The target is a DUF397 domain-containing protein from Streptomyces, and the sequence here may be just one domain of it. The binding site combines a loop near its N-terminus with neighbouring strands.

Target sequence: MNPVGCDGYEEHPLLHTRVRDTASRGEGELTAVTHELRGDGRSVRIAHIRPASGIEWTTSADNIRAAFEDPGAPTHRTA

The starting binder, an antibody Fv: VH: QITLKESGPTLVKPTQTLTLTCTFSGFSLSTSYIGVSWIRQPPGKALEWLASIAGRRPNVYNPSLKSRLTVTKDTSKNQVVLTMTNMDPVDTATYYCARTDPGRFDYWGQGTLVTVSS VL: DIQMTQSPSSLSTSVGDRVTITCRASQDIYSWLAWYQQKPGKAPKLLIYDASYLQSGVASRFSGSGSGTDFTFTISSLQPEDVATYFCQQKDRKSMTFGQGTKLEIK

Folding the sequences together gives this model.
Amino acid sequence: MNPVGCDGYEEHPLLHTRVRDTASRGEGELTAVTHELRGDGRSVRIAHIRPASGIEWTTSADNIRAAFEDPGAPTHRTA
Amino acid sequence: QITLKESGPTLVKPTQTLTLTCTFSGFSLSTSYIGVSWIRQPPGKALEWLASIAGRRPNVYNPSLKSRLTVTKDTSKNQVVLTMTNMDPVDTATYYCARTDPGRFDYWGQGTLVTVSS
Amino acid sequence: DIQMTQSPSSLSTSVGDRVTITCRASQDIYSWLAWYQQKPGKAPKLLIYDASYLQSGVASRFSGSGSGTDFTFTISSLQPEDVATYFCQQKDRKSMTFGQGTKLEIK
Repeated sequence: MNPVGCDGYEEHPLLHTRVRDTASRGEGELTAVTHELRGDGRSVRIAHIRPASGIEWTTSADNIRAAFEDPGAPTHRTA
Repeated sequence: QITLKESGPTLVKPTQTLTLTCTFSGFSLSTSYIGVSWIRQPPGKALEWLASIAGRRPNVYNPSLKSRLTVTKDTSKNQVVLTMTNMDPVDTATYYCARTDPGRFDYWGQGTLVTVSS
Repeated sequence: DIQMTQSPSSLSTSVGDRVTITCRASQDIYSWLAWYQQKPGKAPKLLIYDASYLQSGVASRFSGSGSGTDFTFTISSLQPEDVATYFCQQKDRKSMTFGQGTKLEIK
């Protein structure tokens, strides 16, 4: 289990590395993994991802995977 | 543009309760991990963290001061309020509020000097 | 109950010199350490977070390294505007604490 500080911040092994979000298929830098309480009392782990554009998005931490650098930028392919 | 500003009394008598308000702009406490923290600095001394508050996490208090501290928020007004009971002359310090981006205080208010004196 | 030991407590050196300041934690704090600059009468300014990551808008002559218990802050080439007090700041599972600071002056 990864350590969690008093601020709910998880010491995730992929912090500050490029990750892929399997839900959105986007890639970016993992800037944080935070532990949050939902309105129903569930604790969830949220990954925060910053792309080259600088506008962060969030996904479940269970959705992130290590990404290798790739000359072709990954994009969604669904139509 | 992210800004924070502390407001409240600059002079408090021993045993009184200090109430300080942090008014901020450029971010919201409705998000899950961004927060506001209170930090103080006695003249010529080290910084001391007091408390932190964020949108979807329990408040966190300095354990040595926890019985004297309460922090609350009003997310619609972009305000956080610090209450500190039973003030003593050793609590004389500049009080800052700062935005908390996990593990760090990335934007600070200018600070307000609070003097505790009879 | 984590103690932070920052050294030296003061330092006087020349423009262009390399400056090194250290912080040691009494327990493993992983990479949960930040470095701040504070000029007289001003609020602290964040320079380095997560031990080694440069805050946006901060000059590249500032750097940090370390993990676990031993951390180093470096100014590669001291500039006149770098005269200030520098603090480390840690977190753990219960609290956040600051080092006592290092006053940096130019000879």

All structures and binding effects described here are computed predictions, and none has been measured. Binder residues carry H: for the heavy chain or L: for the light chain, while target residues have no prefix. Numbering is sequential along each chain, with no antibody scheme applied.

At the start, the light chain covers much of the loop from P3 to E11 and also reaches H16. The heavy chain shares C6, D7 and Y9 with it and extends across the strands to T34, E36 and H48.

The first candidate changes Y to I at position H:33 and P to G at position H:102. The tyrosine, in CDR-H1, lies against T34 and H48 and hydrogen-bonds to E56, while the proline, in CDR-H3, rests on Y9. The pair ranks higher than the start and becomes the best design so far. H:I33 contacts Y9 and T34, H:G102 only grazes D7 and Y9, and hydrogen bonds to E56, D7 and Y9 are lost. The contacts do not explain the gain, though glycine may let CDR-H3 relax.

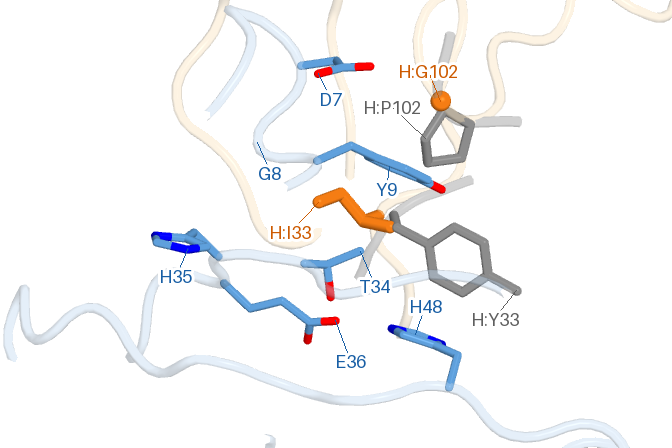
Y to I at H:33 and P to G at H:102 near Y9, T34 and H48, with old side chains gray, new ones orange and target residues blue. Here and below, any dashes link polar atoms that lie close in one sampled model; the text follows the consensus of the predictions, so the two can differ.

Next come S to H at position L:31 and K to W at position L:91. The serine brushes E11, whereas the lysine, in CDR-L3, forms a salt bridge with D7. This candidate ranks far lower and yields no reliable pose. A bulky, neutral ring cannot replace the charge pairing with D7, which is the likelier cause.

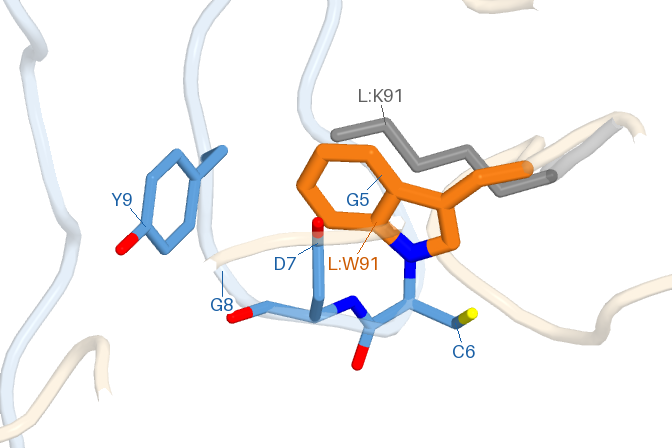
K to W at L:91, laid onto the earlier design's pose beside C6, D7 and Y9.

Two CDR-L3 mutations follow: R to S at position L:93 and M to L at position L:96. The arginine skims P3 through C6, and the methionine sits against C6. Together they are predicted to diminish binding. Leucine keeps the C6 contact, serine still skims V4 through C6, and H:R56 gains a salt bridge with E36, so the contacts offer no clear explanation.

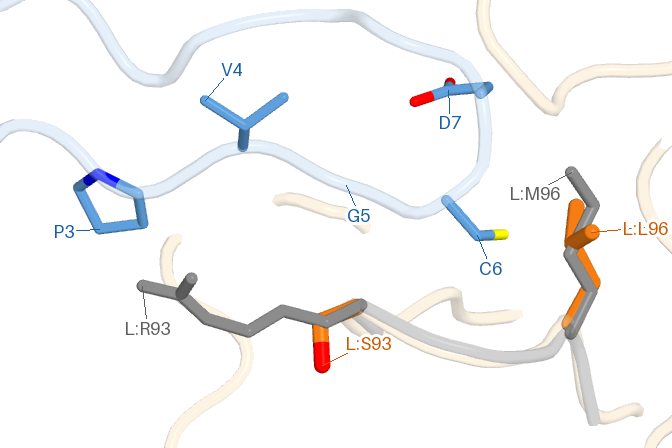
R to S at L:93 and M to L at L:96, with target residues P3 through D7.

Another candidate combines V to M at position H:60, where CDR-H2 touches C6, with K to Y at position L:91, the partner of D7. It ranks far below the best design so far, and the complex cannot be modelled with confidence. Both aromatic replacements of L:K91 share this result, suggesting that its charge or slender shape matters, although neither is tested alone.

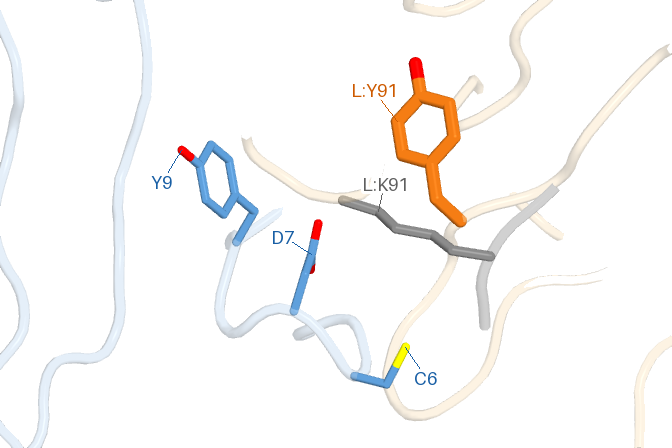
K to Y at L:91, overlaid on the earlier design's pose with C6, D7 and Y9.

W to F at position L:32 is then paired with R to S at position L:93. The CDR-L1 tryptophan spans P3, V4, G5 and E11 and hydrogen-bonds to E11, while the arginine only skims the loop. Predicted binding is greatly diminished. Phenylalanine loses P3 and, having no ring NH, the hydrogen bond, and heavy-chain contacts with H35 and L37 also disappear. Tryptophan's breadth and donor group probably both help, though the serine may share the blame.

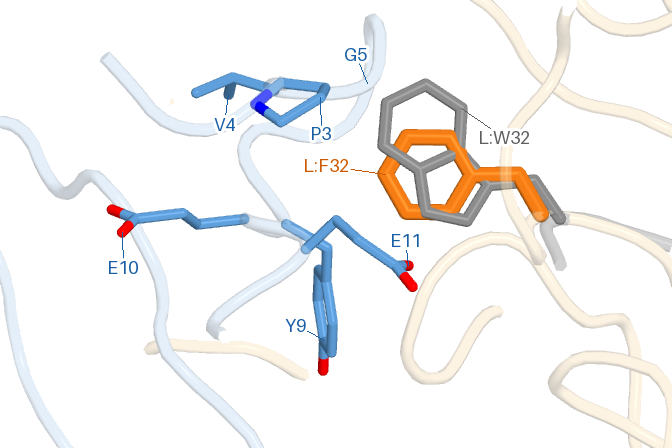
W to F at L:32 beside P3, V4, G5 and E11.

The next mutations are G to L at position H:102, which grazes D7 and Y9, and D to N at position L:92, whose backbone hydrogen-bonds to that of C6. The candidate ranks much lower. Yet leucine settles against Y9, asparagine preserves the backbone bond, and H:R56 gains a salt bridge with E36. The cost may lie in loop shape or the lost charge, which these contacts do not reveal.

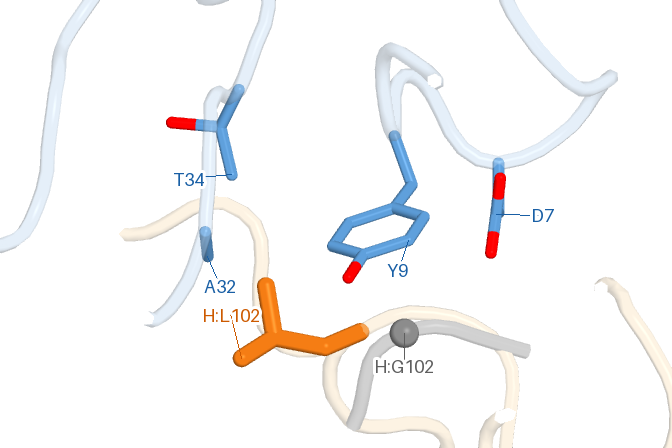
G to L at H:102 among D7, Y9, A32 and T34.

Two light-chain rings change together, through Y to V at position L:30 and Y to L at position L:53. The first covers P3 and E11, and the second, in CDR-L2, leans on H16. This pair ranks lower. Leucine still meets H16, but valine reaches only E11. Proline and histidine both pack well against aromatic faces, so losing either ring could account for the drop.

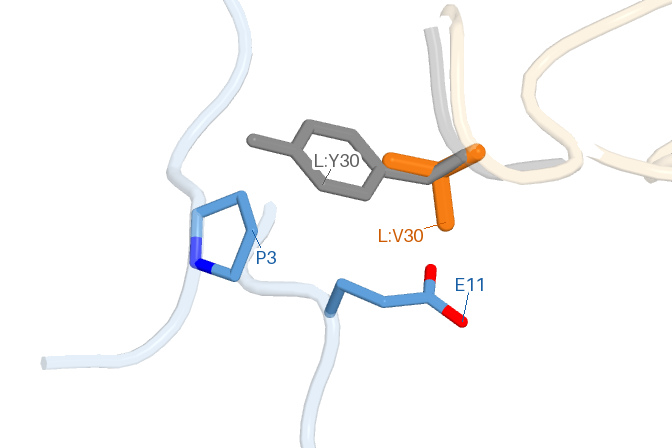
Y to V at L:30, shown with P3 and E11.

D to L at position L:92 now accompanies R to S at position L:93. The aspartate supplies the backbone bond to C6, and the arginine lies loosely along the loop. The mutations are predicted to diminish binding sharply, and no dependable pose emerges. Since asparagine at L:92 also appears in a poor candidate, the aspartate side chain may help hold CDR-L3 in shape.

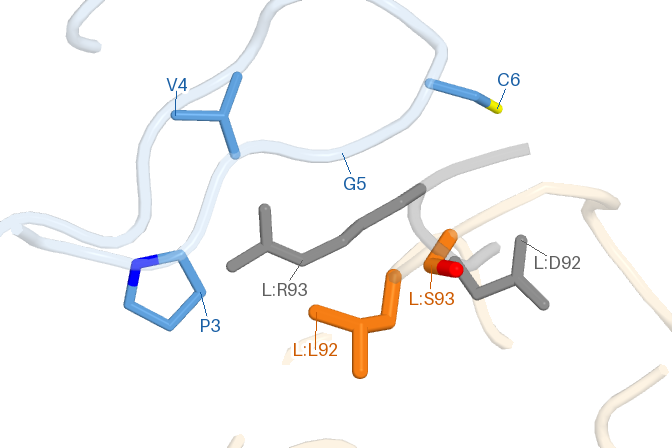
D to L at L:92 and R to S at L:93, with P3 through C6.

The following candidate makes I to Y at position H:33 and Y to S at position L:30. The isoleucine contacts Y9 and T34, and the light-chain tyrosine contacts P3 and E11. The result ranks lower. H:Y33 regains H48 but not its original bond to E56, while L:S30 hydrogen-bonds to E11 and gives up P3. Losing P3 is common to both replacements at L:30 and may contribute.

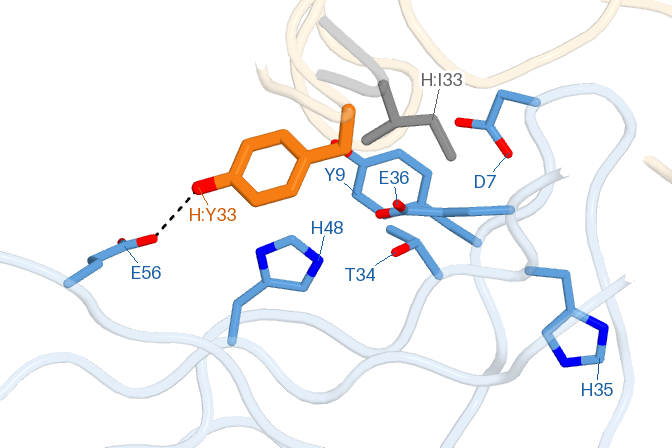
I to Y at H:33 near Y9, T34, H48 and E56.

I to R at position H:33 is tried with R to E at position L:93. Again the isoleucine starts against Y9 and T34, and the light-chain arginine has only glancing contacts. The pair is predicted to boost binding greatly, and both mutations join the best design so far.

H:R33 forms a salt bridge with E56, hydrogen-bonds to T31, lies against H48 and bonds to Y9 through its backbone. Nearby, H:R57 trades a bond to the H35 backbone for one to the D7 backbone and settles against Y9 and E36. L:E93 remains marginal. Arginine's long reach and positive tip plausibly suit this polar, acidic patch, but the two mutations are not separated, so the credit is uncertain.

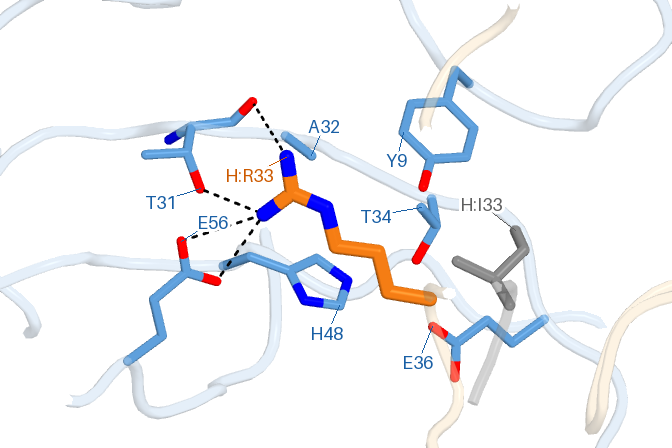
I to R at H:33 near Y9, T31, H48 and E56.

From this design, a candidate makes R to Y at position H:33 and W to F at position L:32. The arginine engages Y9, T31, H48 and E56, and the tryptophan covers P3 through G5 and E11. It ranks far lower. Tyrosine keeps Y9 and H48 and adds T34 but loses T31 and E56, while phenylalanine retains only E11. Both chains probably suffer, despite a new bond from L:S31 to E11.

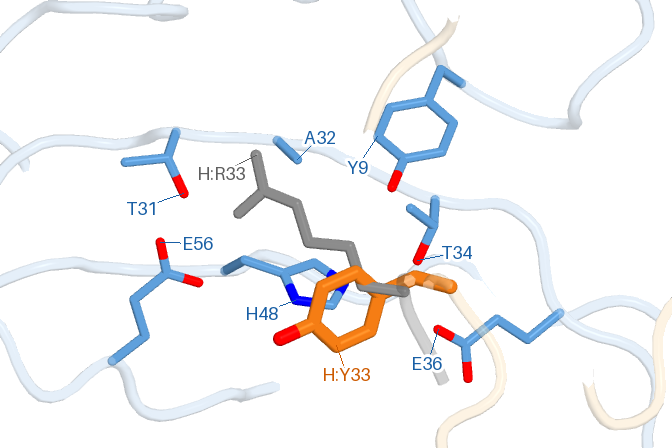
R to Y at H:33 with T31, T34, H48 and E56.

S to N at position H:32 comes with M to H at position L:96. The serine hydrogen-bonds to E36, and the methionine now touches both C6 and D7. These mutations strongly diminish predicted binding. Asparagine keeps the E36 bond, but histidine loses D7, and CDR-H2 loses contacts with Y9, E36 and L37. A larger residue at H:32 may displace that neighbouring loop, or the rigid histidine may fit less well than flexible methionine.

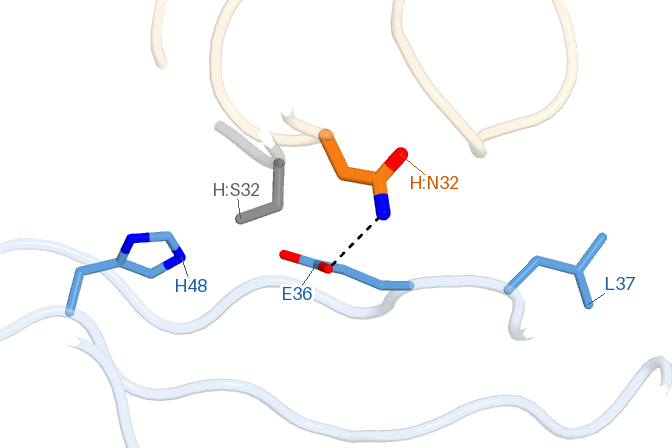
S to N at H:32 beside E36, L37 and H48.

Another pairing is S to H at position H:32 and G to Y at position H:102. The serine bonds to E36, and in this design the glycine backbone bonds to Y9. The candidate ranks much lower. Both bonds survive, and tyrosine adds contacts with Y9, E10 and A32, but the bonds from H:R56 to L37 and H:D101 to Y9 vanish. Extra bulk seems to win local contacts at its neighbours' expense.

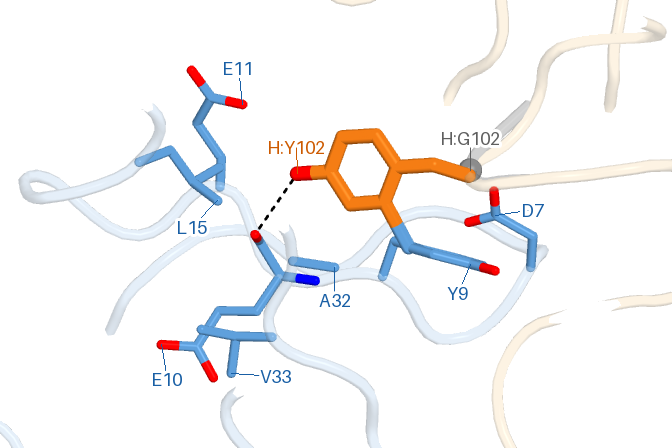
G to Y at H:102 near Y9, E10 and A32.

R to T at position H:33 is combined with D to E at position H:101. The arginine reaches T31 and E56, and the CDR-H3 aspartate hydrogen-bonds to Y9. Binding is predicted to diminish greatly. Threonine holds H48 and the backbone bond to Y9 but loses T31 and E56, and glutamate merely brushes Y9. One side chain is probably too short and the other too long.

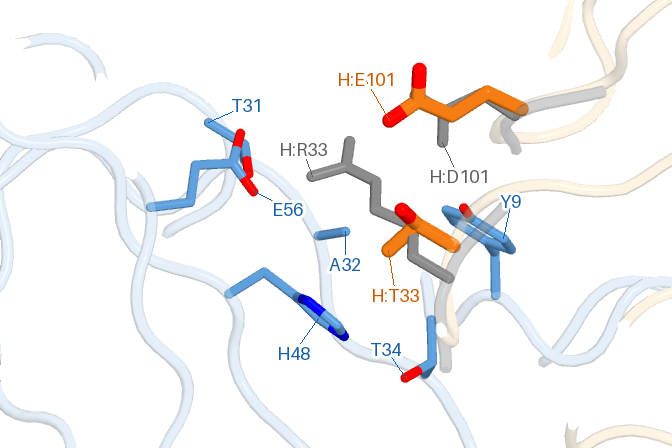
R to T at H:33 and D to E at H:101, with Y9, T31, H48 and E56.

G to Q at position H:102 is tested alongside K to R at position L:94. The glycine makes its backbone bond to Y9, while the lysine hardly reaches C6. This candidate ranks far below the best design so far. Glutamine rests on Y9 without that bond, and arginine is as peripheral as lysine was. Taken with the leucine and tyrosine results, this suggests that H:102 favors glycine's small size or backbone freedom.

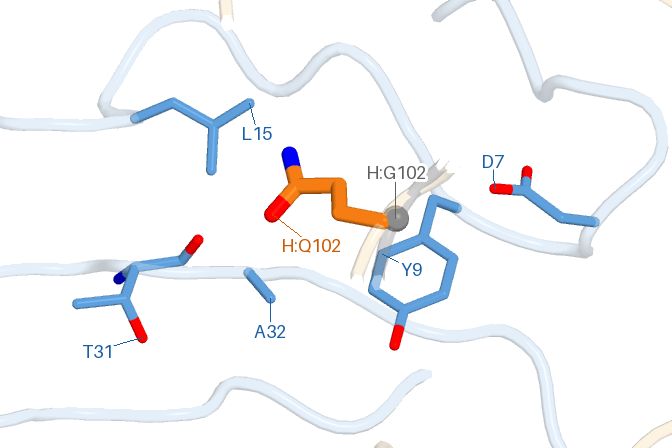
G to Q at H:102 among D7, Y9, T31 and A32.

R to N at position H:33 is paired with Y to T at position L:53. The arginine contacts Y9, T31, H48 and E56, and the tyrosine lies on H16. The pair ranks far lower. Asparagine touches only Y9 and T34, threonine makes no steady contact, and L:D50 loses its bond to H16. The shorter side chains appear to loosen two separate parts of the interface.

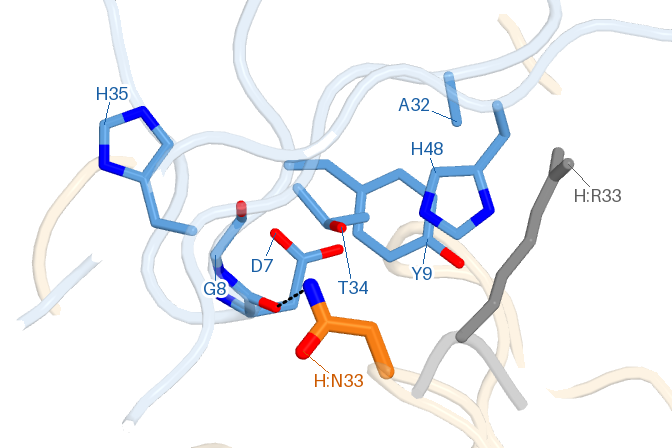
R to N at H:33 beside Y9, T34 and H48.

The best design overall ranks far higher than the start and carries Y to R at position H:33, P to G at position H:102 and R to E at position L:93. Its interface is modelled with confidence.

Final sequence: VH: QITLKESGPTLVKPTQTLTLTCTFSGFSLSTSRIGVSWIRQPPGKALEWLASIAGRRPNVYNPSLKSRLTVTKDTSKNQVVLTMTNMDPVDTATYYCARTDGGRFDYWGQGTLVTVSS VL: DIQMTQSPSSLSTSVGDRVTITCRASQDIYSWLAWYQQKPGKAPKLLIYDASYLQSGVASRFSGSGSGTDFTFTISSLQPEDVATYFCQQKDEKSMTFGQGTKLEIK

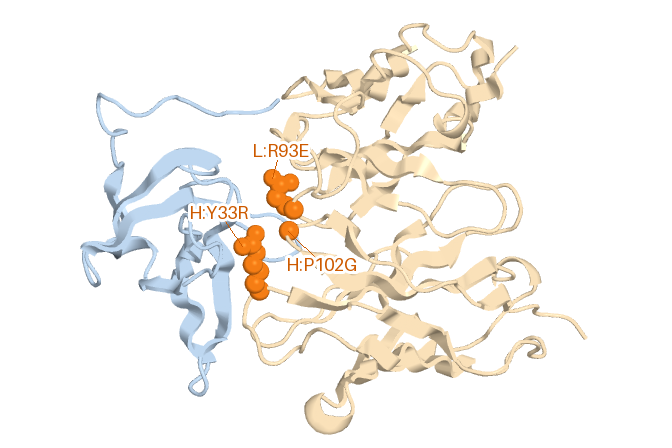
The whole final complex, with the target pale blue, the binder pale orange and side chains that differ from the start as orange spheres.

Because mutations come in pairs, each preference at a single position is an inference. On the heavy chain, the predictions favor a long, positive arginine at H:33 to reach T31 and E56, a small serine at H:32 beside E36, and aspartate at H:101 with glycine at H:102 to hydrogen-bond to Y9. On the light chain, they favor lysine at L:91 opposite D7, tryptophan at L:32 across P3 through G5 and E11, and tyrosines at L:30 and L:53 against P3 and H16. Aspartate at L:92 and methionine at L:96 are preferred beside C6. L:93 makes little contact and accepts glutamate, although every candidate with serine there ranks lower.

The predictions argue against aromatic rings at L:91, shorter or neutral residues at H:33, and trimming the light-chain aromatics. They also disfavor added bulk at H:32 or H:102, even when the larger side chain touches more of the target.